# Reshaping a minibinder against a DUF3574 protein

The surface this binder covers lies where a helix of the target meets neighboring strands, with a short loop along one edge. Leucine, valine and proline make much of it nonpolar, while glutamine, threonine and aspartate add polar groups. The target is a DUF3574 domain-containing protein from Acetobacteraceae, and its partner is a helical minibinder of 76 residues.

Target sequence: MLNITLLFGQTRPRGQAISASEWRDFLKTTLTPAFPAGLSVLSAQGQWQDPATGRVSQEPARLVTILAAPTQDLPTRLDTVRSRYKERFQQQSVGLMVAPVCAGF

Starting binder: SKKLSKKVNKRSWALAKRLAKKFGLEEEYESMKKQQEGKGLLTKEEMYSIFIALMILSGKYPKEYIEEFDKIVKEA

Structure prediction before any mutation:
Amino acid sequence: MLNITLLFGQTRPRGQAISASEWRDFLKTTLTPAFPAGLSVLSAQGQWQDPATGRVSQEPARLVTILAAPTQDLPTRLDTVRSRYKERFQQQSVGLMVAPVCAGF
Amino acid sequence: SKKLSKKVNKRSWALAKRLAKKFGLEEEYESMKKQQEGKGLLTKEEMYSIFIALMILSGKYPKEYIEEFDKIVKEA
């Protein structure tokens, strides 16, 4: 099994929020169809320091966790989800972590 | 699941290293390899997960690496 975590920033480039209804629509139309066996969504707060100014910035985020079988189409499904989010919400990136895991149900 | 032999494990990790090097993922490869050392020998499914994880990180699916892995396992 692979443990996949995606991190979706919730702020547009000019500081506008990505609304809860926009997030729910992305979840319904893109994330769930890509991972119909299930996923978990958590709210998070991103925080970082600008190295040039020392200023601490914060941004709300959605963290999505997925336990997936390592299938041949999995890299493509993830790339599609990340690309669609970046295009729709003018994001530079979607955070991605992946680890091989043992899982029990 | 049956663990792959020592020979197959070694060849498979070498192939995974070549995949990682192709896409500039050497640090990620070394980190994954260290995390897996406590398990000893991997099963086919566990080793396949390493290849898929590297492909996810690269954003590419160079299927020739999976095809070569399948040959390594079949030859054992």
């Amino acid at each position: 099994m692979l443990n996949i975590t995606l991190l979706f920033g919730q702020t547009r480039p000019r500081g506008q929020a990505i609304s809860a209804s926009e997030w729910r629509d992305f979840l319904k139309t893109t994330l769930t169809p890509a991972f119909p066996a299930g996923l978990s969504v958590l709210s998070a707060q991103g925080q970082w320091q600008d190295p040039a100014t020392g200023r601490v910035s914060q941004e709300p985020a959605r963290l999505v966790t997925i336990l997936a079988a390592p299938t041949q189409d999995l890299p493509t499904r993830l790339d599609t989800v990340r690309s669609r989010y970046k295009e729709r919400f003018q994001q530079q990136s979607v955070g991605l972590m992946v680890a091989p895991v043992c899982a029990g149900f | 699941s049956k663990k792959l032999s020592k020979k197959v494990n070694k060849r498979s990790w070498a192939l995974a290293k070549r995949l990682a090097k192709k896409f500039g993922l050497e640090e990620e490869y070394e980190s994954m390899k260290k995390q897996q050392e406590g398990k000893g020998l991997l099963t086919k499914e566990e080793m396949y997960s390493i290849f898929i994880a590297l492909m996810i990180l690269s954003g590419k699916y160079p299927k020739e690496y999976i095809e070569e892995f399948d040959k390594i396992v079949k030859e054992a």

Every structure and binding outcome here is computed, and none is measured.

At the start, the binder's third helix supplies most of the interface. Its Tyr48 and Ser49 rest on target Pro70, and its Ala53 and Leu57 on target Val98. Binder Ile52 meets target Leu2, Pro70, Leu74 and Pro75, while binder Ile56 meets target Leu74, Pro75, Leu78, Leu96 and Val98. In the following loop, binder Tyr61 lies against target Gln72.

Each variant makes substitutions in the best design so far, beginning with this one. Only the binder changes.

## Tyr48→Met, Ser49→Met, Tyr61→Thr

If this variant is tested, it is predicted to come out far behind the starting design. It has no reliable bound pose. Both tyrosine rings are gone, which may cost packing on target Pro70 and Gln72, but their effect cannot be separated from that of enlarging binder Ser49.

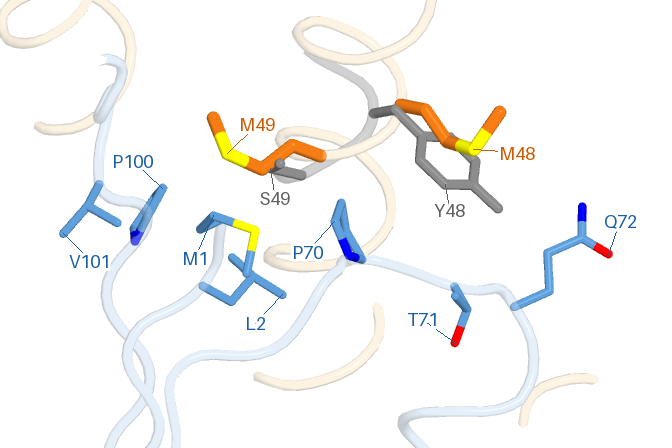
Ser49→Met and Tyr48→Met near target Leu2 and Pro70, with old side chains in gray, new ones in orange and target residues in blue. The close-ups each come from a single predicted structure, whose polar contacts are dashed; the discussion ignores those that don't recur across predictions.

## Ser49→Ile, Leu57→Gln, Lys60→Phe

Given these substitutions, the model expects greatly diminished binding and cannot place the binder with any certainty. Glutamine puts a polar amide where binder Leu57 covers target Val98, plausibly a poor match. Isoleucine adds bulk beside target Pro70, while the replaced lysine only grazes target Pro75.

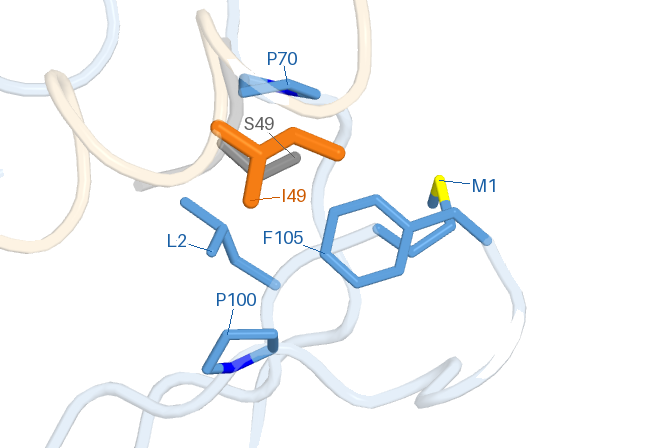
Ser49→Ile with target Met1, Leu2 and Pro70.

## Tyr48→Ser, Ser49→Met, Ile66→Asn

For this variant, predicted binding shows a large loss relative to the starting design, and no dependable pose emerges. The two binder side chains on target Pro70 change size in opposite directions, which may spoil their fit. The replaced Ile66 has only a glancing contact with target Gln72.

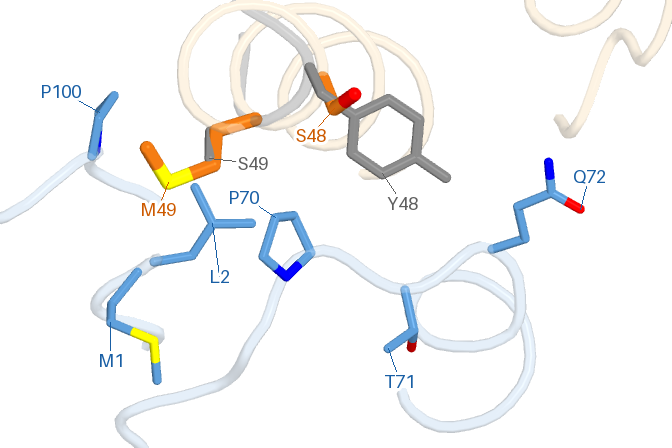
Ser49→Met and Tyr48→Ser beside target Pro70, Thr71 and Gln72.

## Tyr48→His, Ser49→Gln, Ile52→Leu

This combination is expected to finish behind the starting design. All three positions touch target Pro70 beforehand, and the new contacts are too uncertain to read. Leucine keeps isoleucine's greasiness but branches differently, so shape may matter here, as may the two polar newcomers.

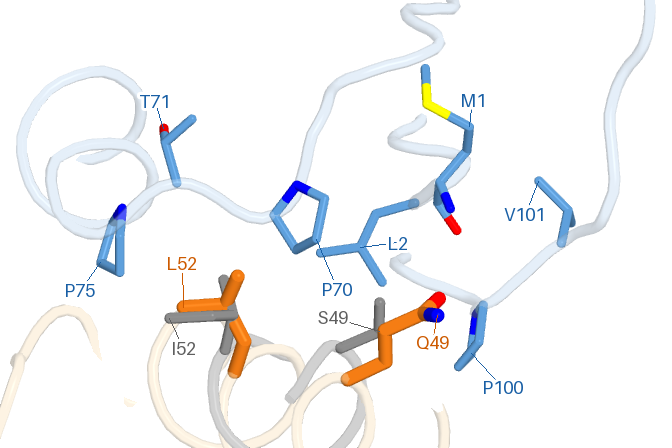
Ile52→Leu and Ser49→Gln among target Leu2, Pro70 and Pro75.

## Ser49→Phe, Ala53→Tyr, Tyr61→Leu

With these changes, modelled binding is much weaker, and the binder finds no convincing position. Aromatic rings replace small side chains that already reach target Pro70 and Val98, so crowding is a reasonable guess. The binder also loses its ring against target Gln72.

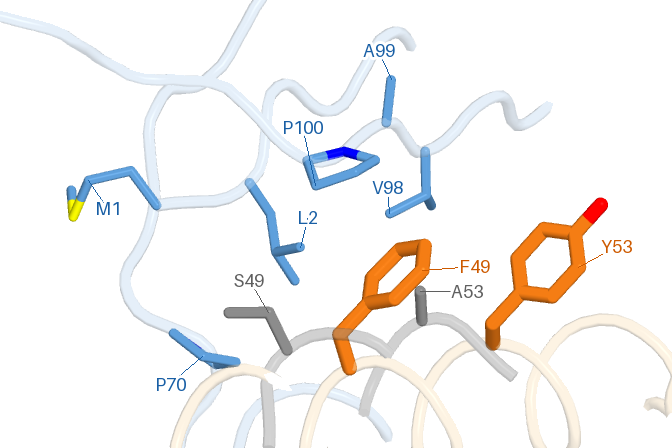
Ser49→Phe and Ala53→Tyr near target Pro70, Val98 and Pro100.

## Tyr48→Leu, Ile52→Lys, Ile56→Asp

The computed result is a large loss of binding, without a trustworthy pose. The two binder isoleucines cover a nonpolar patch around target Leu74 and Pro75. Burying lysine and aspartate there would mean stripping water from charged groups, which is probably costly.

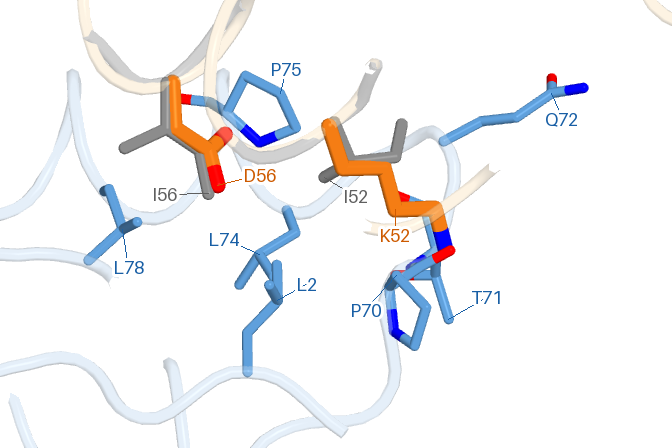
Ile56→Asp and Ile52→Lys, laid onto the earlier design's pose, with target Leu74, Pro75 and Leu78.

## Tyr48→Leu, Met55→Gln, Tyr61→Arg

If tested, this variant is predicted to come out about level with the starting design, which stays the best so far. Binder Leu48 still rests on target Pro70, suggesting that a ring is not essential there, and binder Gln55 skims target Pro75 as methionine does. Arg61 trades packing on target Gln72 for packing on Pro75 and a hydrogen bond to Thr76. Binder Ser49 also reaches target Leu2, yet the new contacts bring no net advantage.

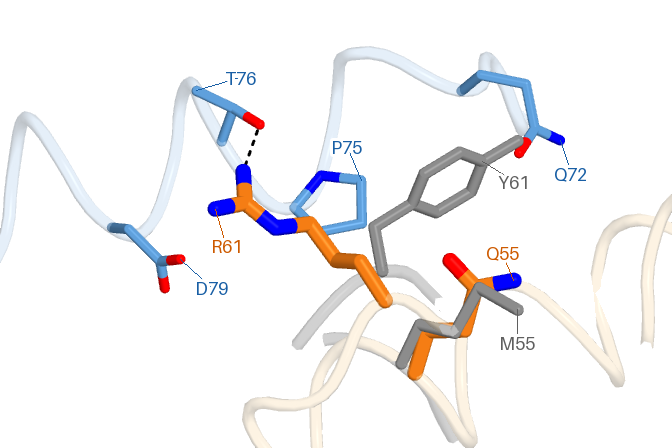
Tyr61→Arg and Met55→Gln with target Gln72, Pro75 and Thr76.

## Tyr48→Val, Ile52→Asn, Tyr61→Met

Given this set, the model expects sharply reduced binding and offers no reliable placement. Asparagine is a likely contributor, since it brings a polar amide to the spot where binder Ile52 meets target Leu2 and Leu74. Losing both tyrosines may add to the cost.

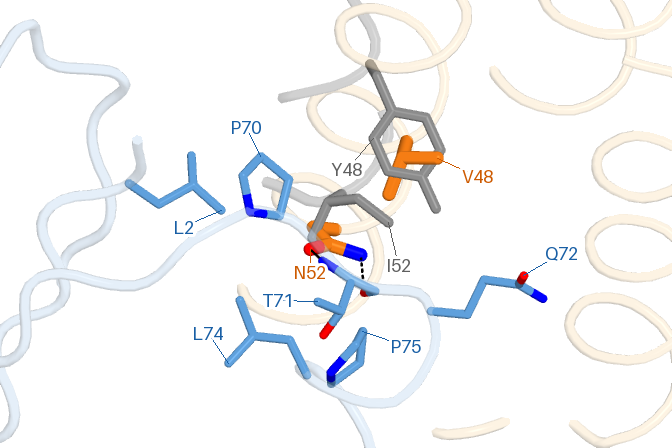
Ile52→Asn and Tyr48→Val near target Leu2, Pro70 and Leu74.

## Val8→Thr, Ser58→Ala, Tyr61→Thr

Predicted binding for this variant shows a gain over the starting design. The smaller Thr61 only brushes target Gln72, Pro75 and Thr76, while binder Ile66 now settles against Gln72, perhaps using room the ring leaves behind. Binder positions 8 and 58 make no steady target contact before or after, though alanine may help stabilize the third helix. No single substitution can take the credit, and all three carry forward.

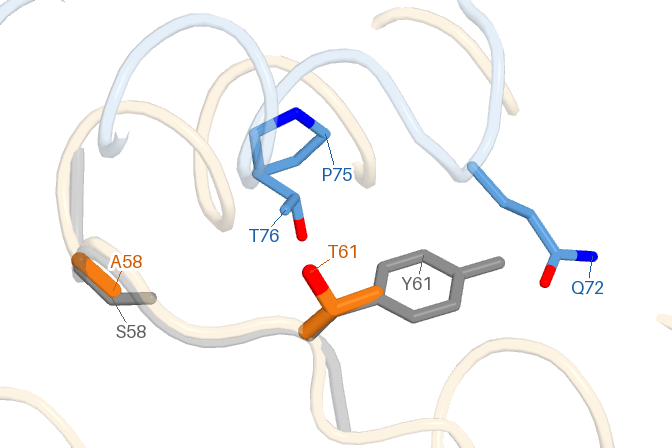
Tyr61→Thr and Ser58→Ala with target Gln72, Pro75 and Thr76.

## Trp13→Tyr, Gln36→Ala, Thr61→Arg

This variant is expected to fall behind the new best design. Binder Arg61 only grazes target Gln72 and Thr76, and Ala36 loses glutamine's faint touch on target Pro100. Binder position 13 stays off the interface. Such small contact changes do not clearly explain the drop.

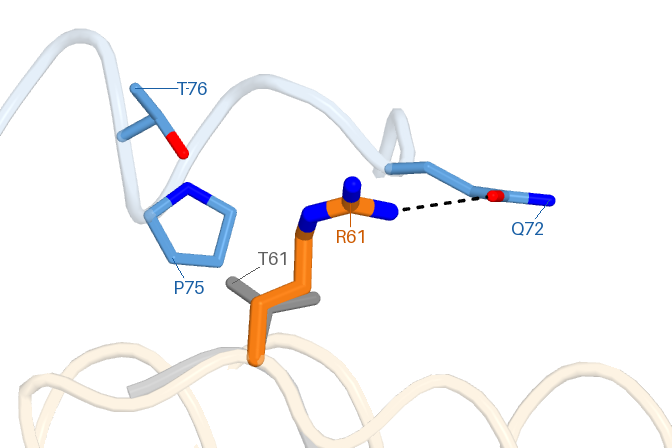
Thr61→Arg beside target Gln72, Pro75 and Thr76.

## Leu4→Phe, Gln35→Glu, Thr61→Arg

With these substitutions, the model expects diminished binding. Binder Arg61 lies against target Gln72 and hydrogen bonds to its backbone, but binder Ile66 loses its packing on that residue, so the long arginine may be competing for space. Binder positions 4 and 35 have no steady target contact, though they could act indirectly.

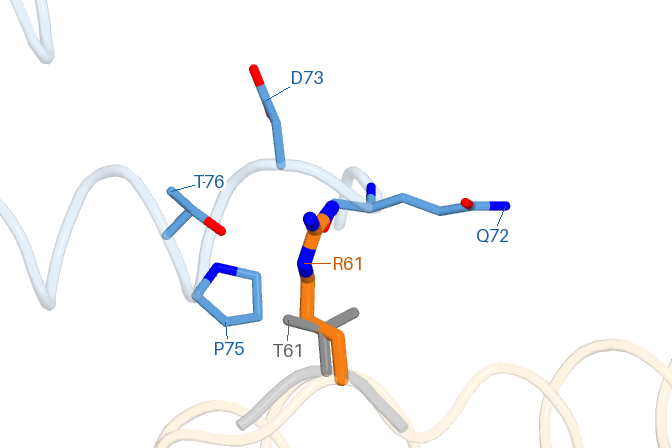
Thr61→Arg with target Gln72, Asp73 and Thr76.

## Glu46→Asp, Ser49→Glu, Ala58→Ser

The computed outcome is a large loss of binding, with no settled pose. Of the three original binder residues, only Ser49 steadily touches the target, and a longer, charged glutamate may fit poorly against target Pro70. Aspartate and serine also favor helices less than the residues they replace.

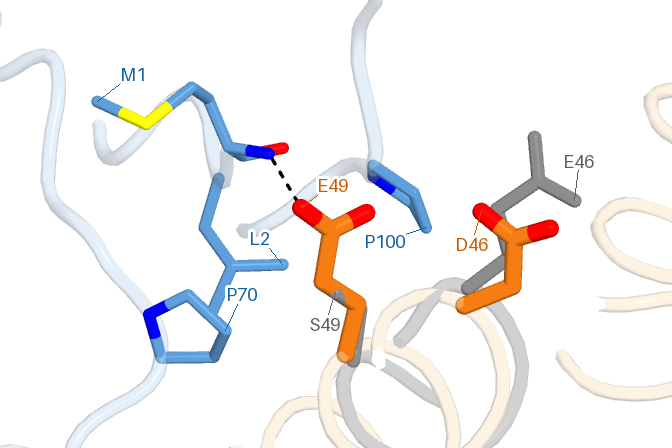
Ser49→Glu and Glu46→Asp near target Met1, Leu2 and Pro70.

## Tyr48→Ser, Ile56→Thr, Thr61→Leu

Put to the test, this variant is predicted to trail the best design so far by a wide margin, and its placement is uncertain. Threonine branches like binder Ile56 but is shorter and more polar, so it probably covers target Leu78, Leu96 and Val98 less well. The changes beside target Pro70 and Gln72 may also contribute.

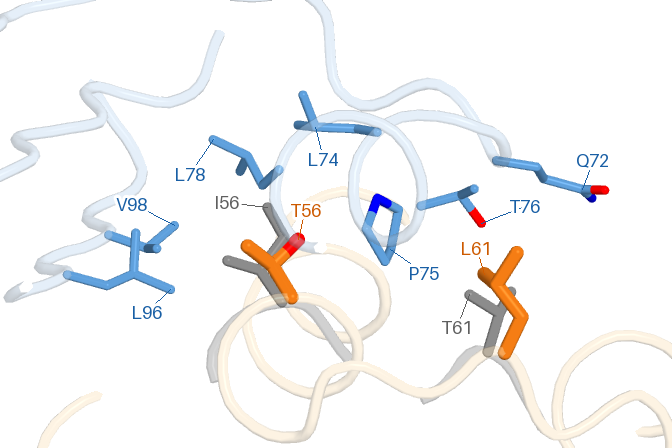
Ile56→Thr and Thr61→Leu with target Gln72, Leu78, Leu96 and Val98.

## Ser12→Leu, Leu19→Met, Pro62→Leu

Given these three, the model expects greatly improved binding. None of the positions steadily contacts the target, before or after. Binder Thr61, however, now hydrogen bonds to the backbone of target Gln72 and to target Thr76. In this design, binder Met55 also rests on target Pro75, and binder Leu57 reaches target Leu96.

Removing the rigid proline next to Thr61 may let the loop bring that residue within bonding distance, or the two substitutions in the first helix may adjust the binder's own packing. Their effects are not separated, and all three carry forward into the best design so far.

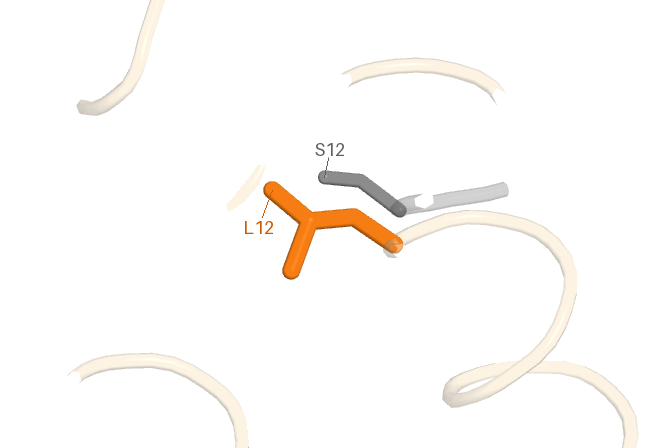
Ser12→Leu, with no target residue close enough to be drawn.

## Lys3→Arg, Tyr48→Ala, Thr61→Arg

Here predicted binding shows a large loss against the updated design. Binder Arg61 hydrogen bonds to target Gln72 but gives up threonine's bridge between that residue's backbone and Thr76. The short Ala48 scarcely reaches target Pro70. Binder Ile52 picks up target Thr71, while binder Leu57 loses target Leu96 and position 3 stays clear of the interface. Both ends of the contact surface may be loosening.

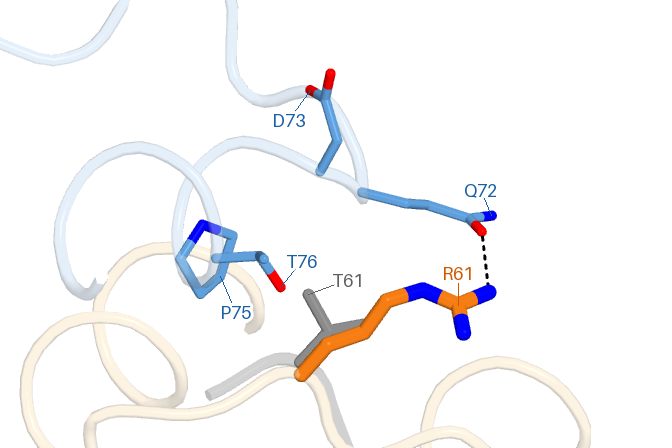
Thr61→Arg near target Gln72, Pro75 and Thr76.

## Ile52→Met, Ile56→Tyr, Leu57→Lys

This variant is expected to land far behind the best design so far, and it yields no credible pose. The nonpolar center receives a flexible methionine, a bulky tyrosine and a charged lysine together. The ring may crowd the patch near target Leu78, and lysine seems ill suited to target Leu96 and Val98.

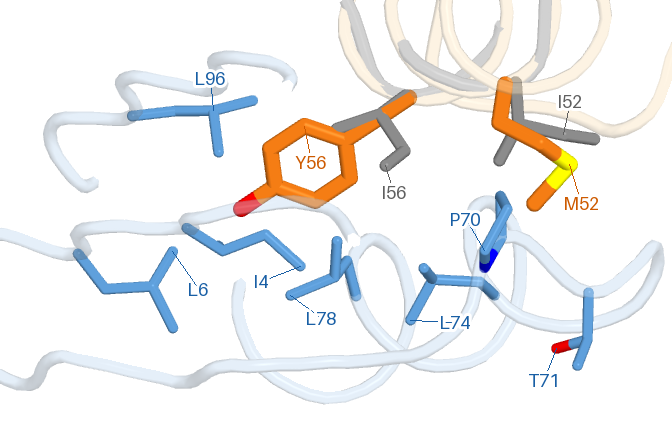
Ile56→Tyr and Ile52→Met, laid onto the earlier design's pose, with target Leu74, Leu78 and Leu96.

## Ile52→Val, Met55→Asp, Lys60→Asn

With this combination, modelled binding is greatly diminished. Binder Val52 keeps isoleucine's partners, Asp55 still meets target Pro75, and Asn60 rests on target Pro75 and Thr76, hydrogen bonding to the latter. Binder Met32 and Tyr48 even gain contacts with target Pro100 and Thr71, respectively.

However, binder Thr61 loses its hydrogen bonds, and binder Leu57 loses target Leu96. Those losses, along with a charge set against a proline ring, may outweigh the additions.

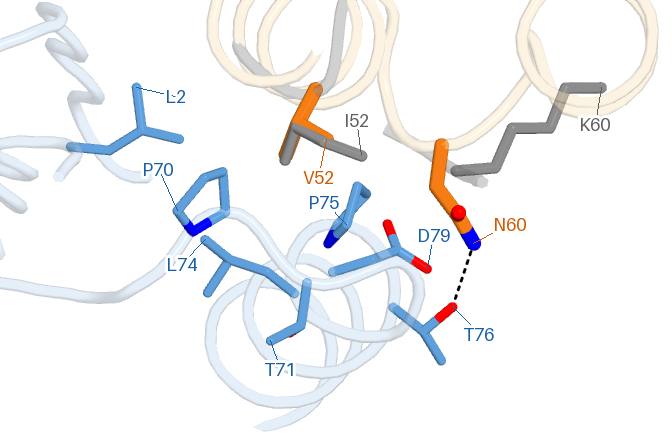
Ile52→Val and Lys60→Asn with target Pro70, Leu74, Pro75 and Thr76.

## Tyr48→Gln, Met55→His, Ile66→Val

The predicted result for this variant is a large loss of binding. Binder His55 maintains contact with target Pro75, but Gln48 and Val66 only skim target Pro70 and Gln72, respectively. Binder Leu57 loses target Leu96, and binder Thr61 loses its bond to target Thr76. Thinner packing at the edges may let the whole binder shift.

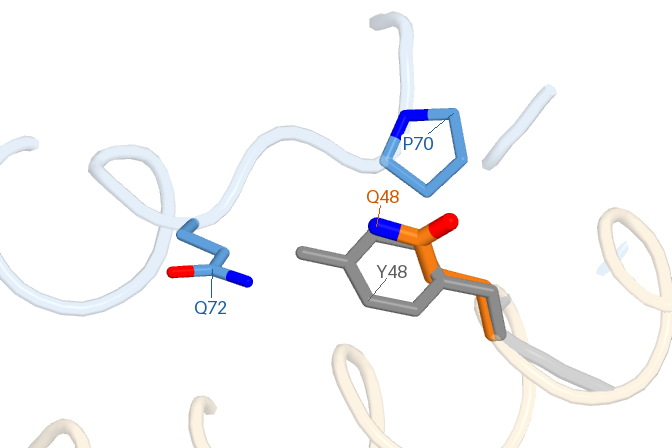
Tyr48→Gln beside target Pro70 and Gln72.

## The best design and what this target wants

The best design overall combines Val8→Thr, Ser58→Ala and Tyr61→Thr with Ser12→Leu, Leu19→Met and Pro62→Leu. It is predicted to bind far better than the start, with a confidently modelled interface.

Final binder: SKKLSKKTNKRLWALAKRMAKKFGLEEEYESMKKQQEGKGLLTKEEMYSIFIALMILAGKTLKEYIEEFDKIVKEA

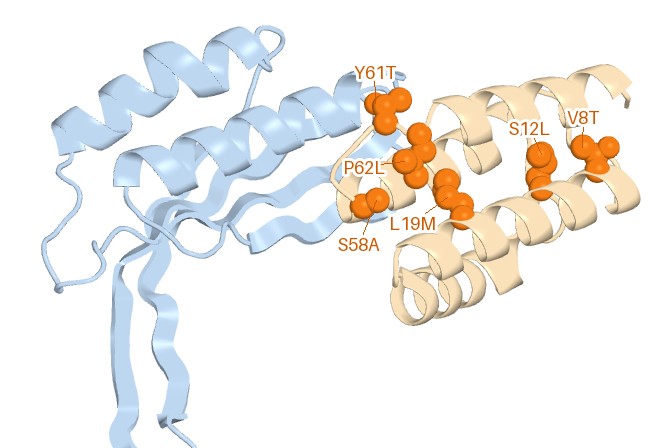
The whole final complex, with the target in pale blue, the binder in pale orange and side chains that differ from the start as orange spheres.

The predictions favor a nonpolar face on the binder's third helix. Ile52 and Ile56 cover the patch around target Leu74 and Pro75, backed by binder Leu57 on target Leu96 and Val98 and binder Met55 on target Pro75. Small residues are favored at binder positions 49 and 53. Position 48 appears to need a substantial hydrophobic side chain against target Pro70: tyrosine serves, and leucine can keep the contact.

At the polar edge, the predictions favor binder Thr61 bridging the target's Gln72 backbone and Thr76, with binder Ile66 against Gln72. That bridge appears only after substitutions at positions that do not themselves contact the target, so the supporting fold deserves attention too.

Because substitutions always come in groups, the preference at any one position is an inference. Taken together, the predictions argue against polar or charged residues at binder positions 52, 56 and 57, extra bulk at 49, 53 and 56, small or polar replacements at 48, and new contacts that come at the expense of Thr61's hydrogen bonds.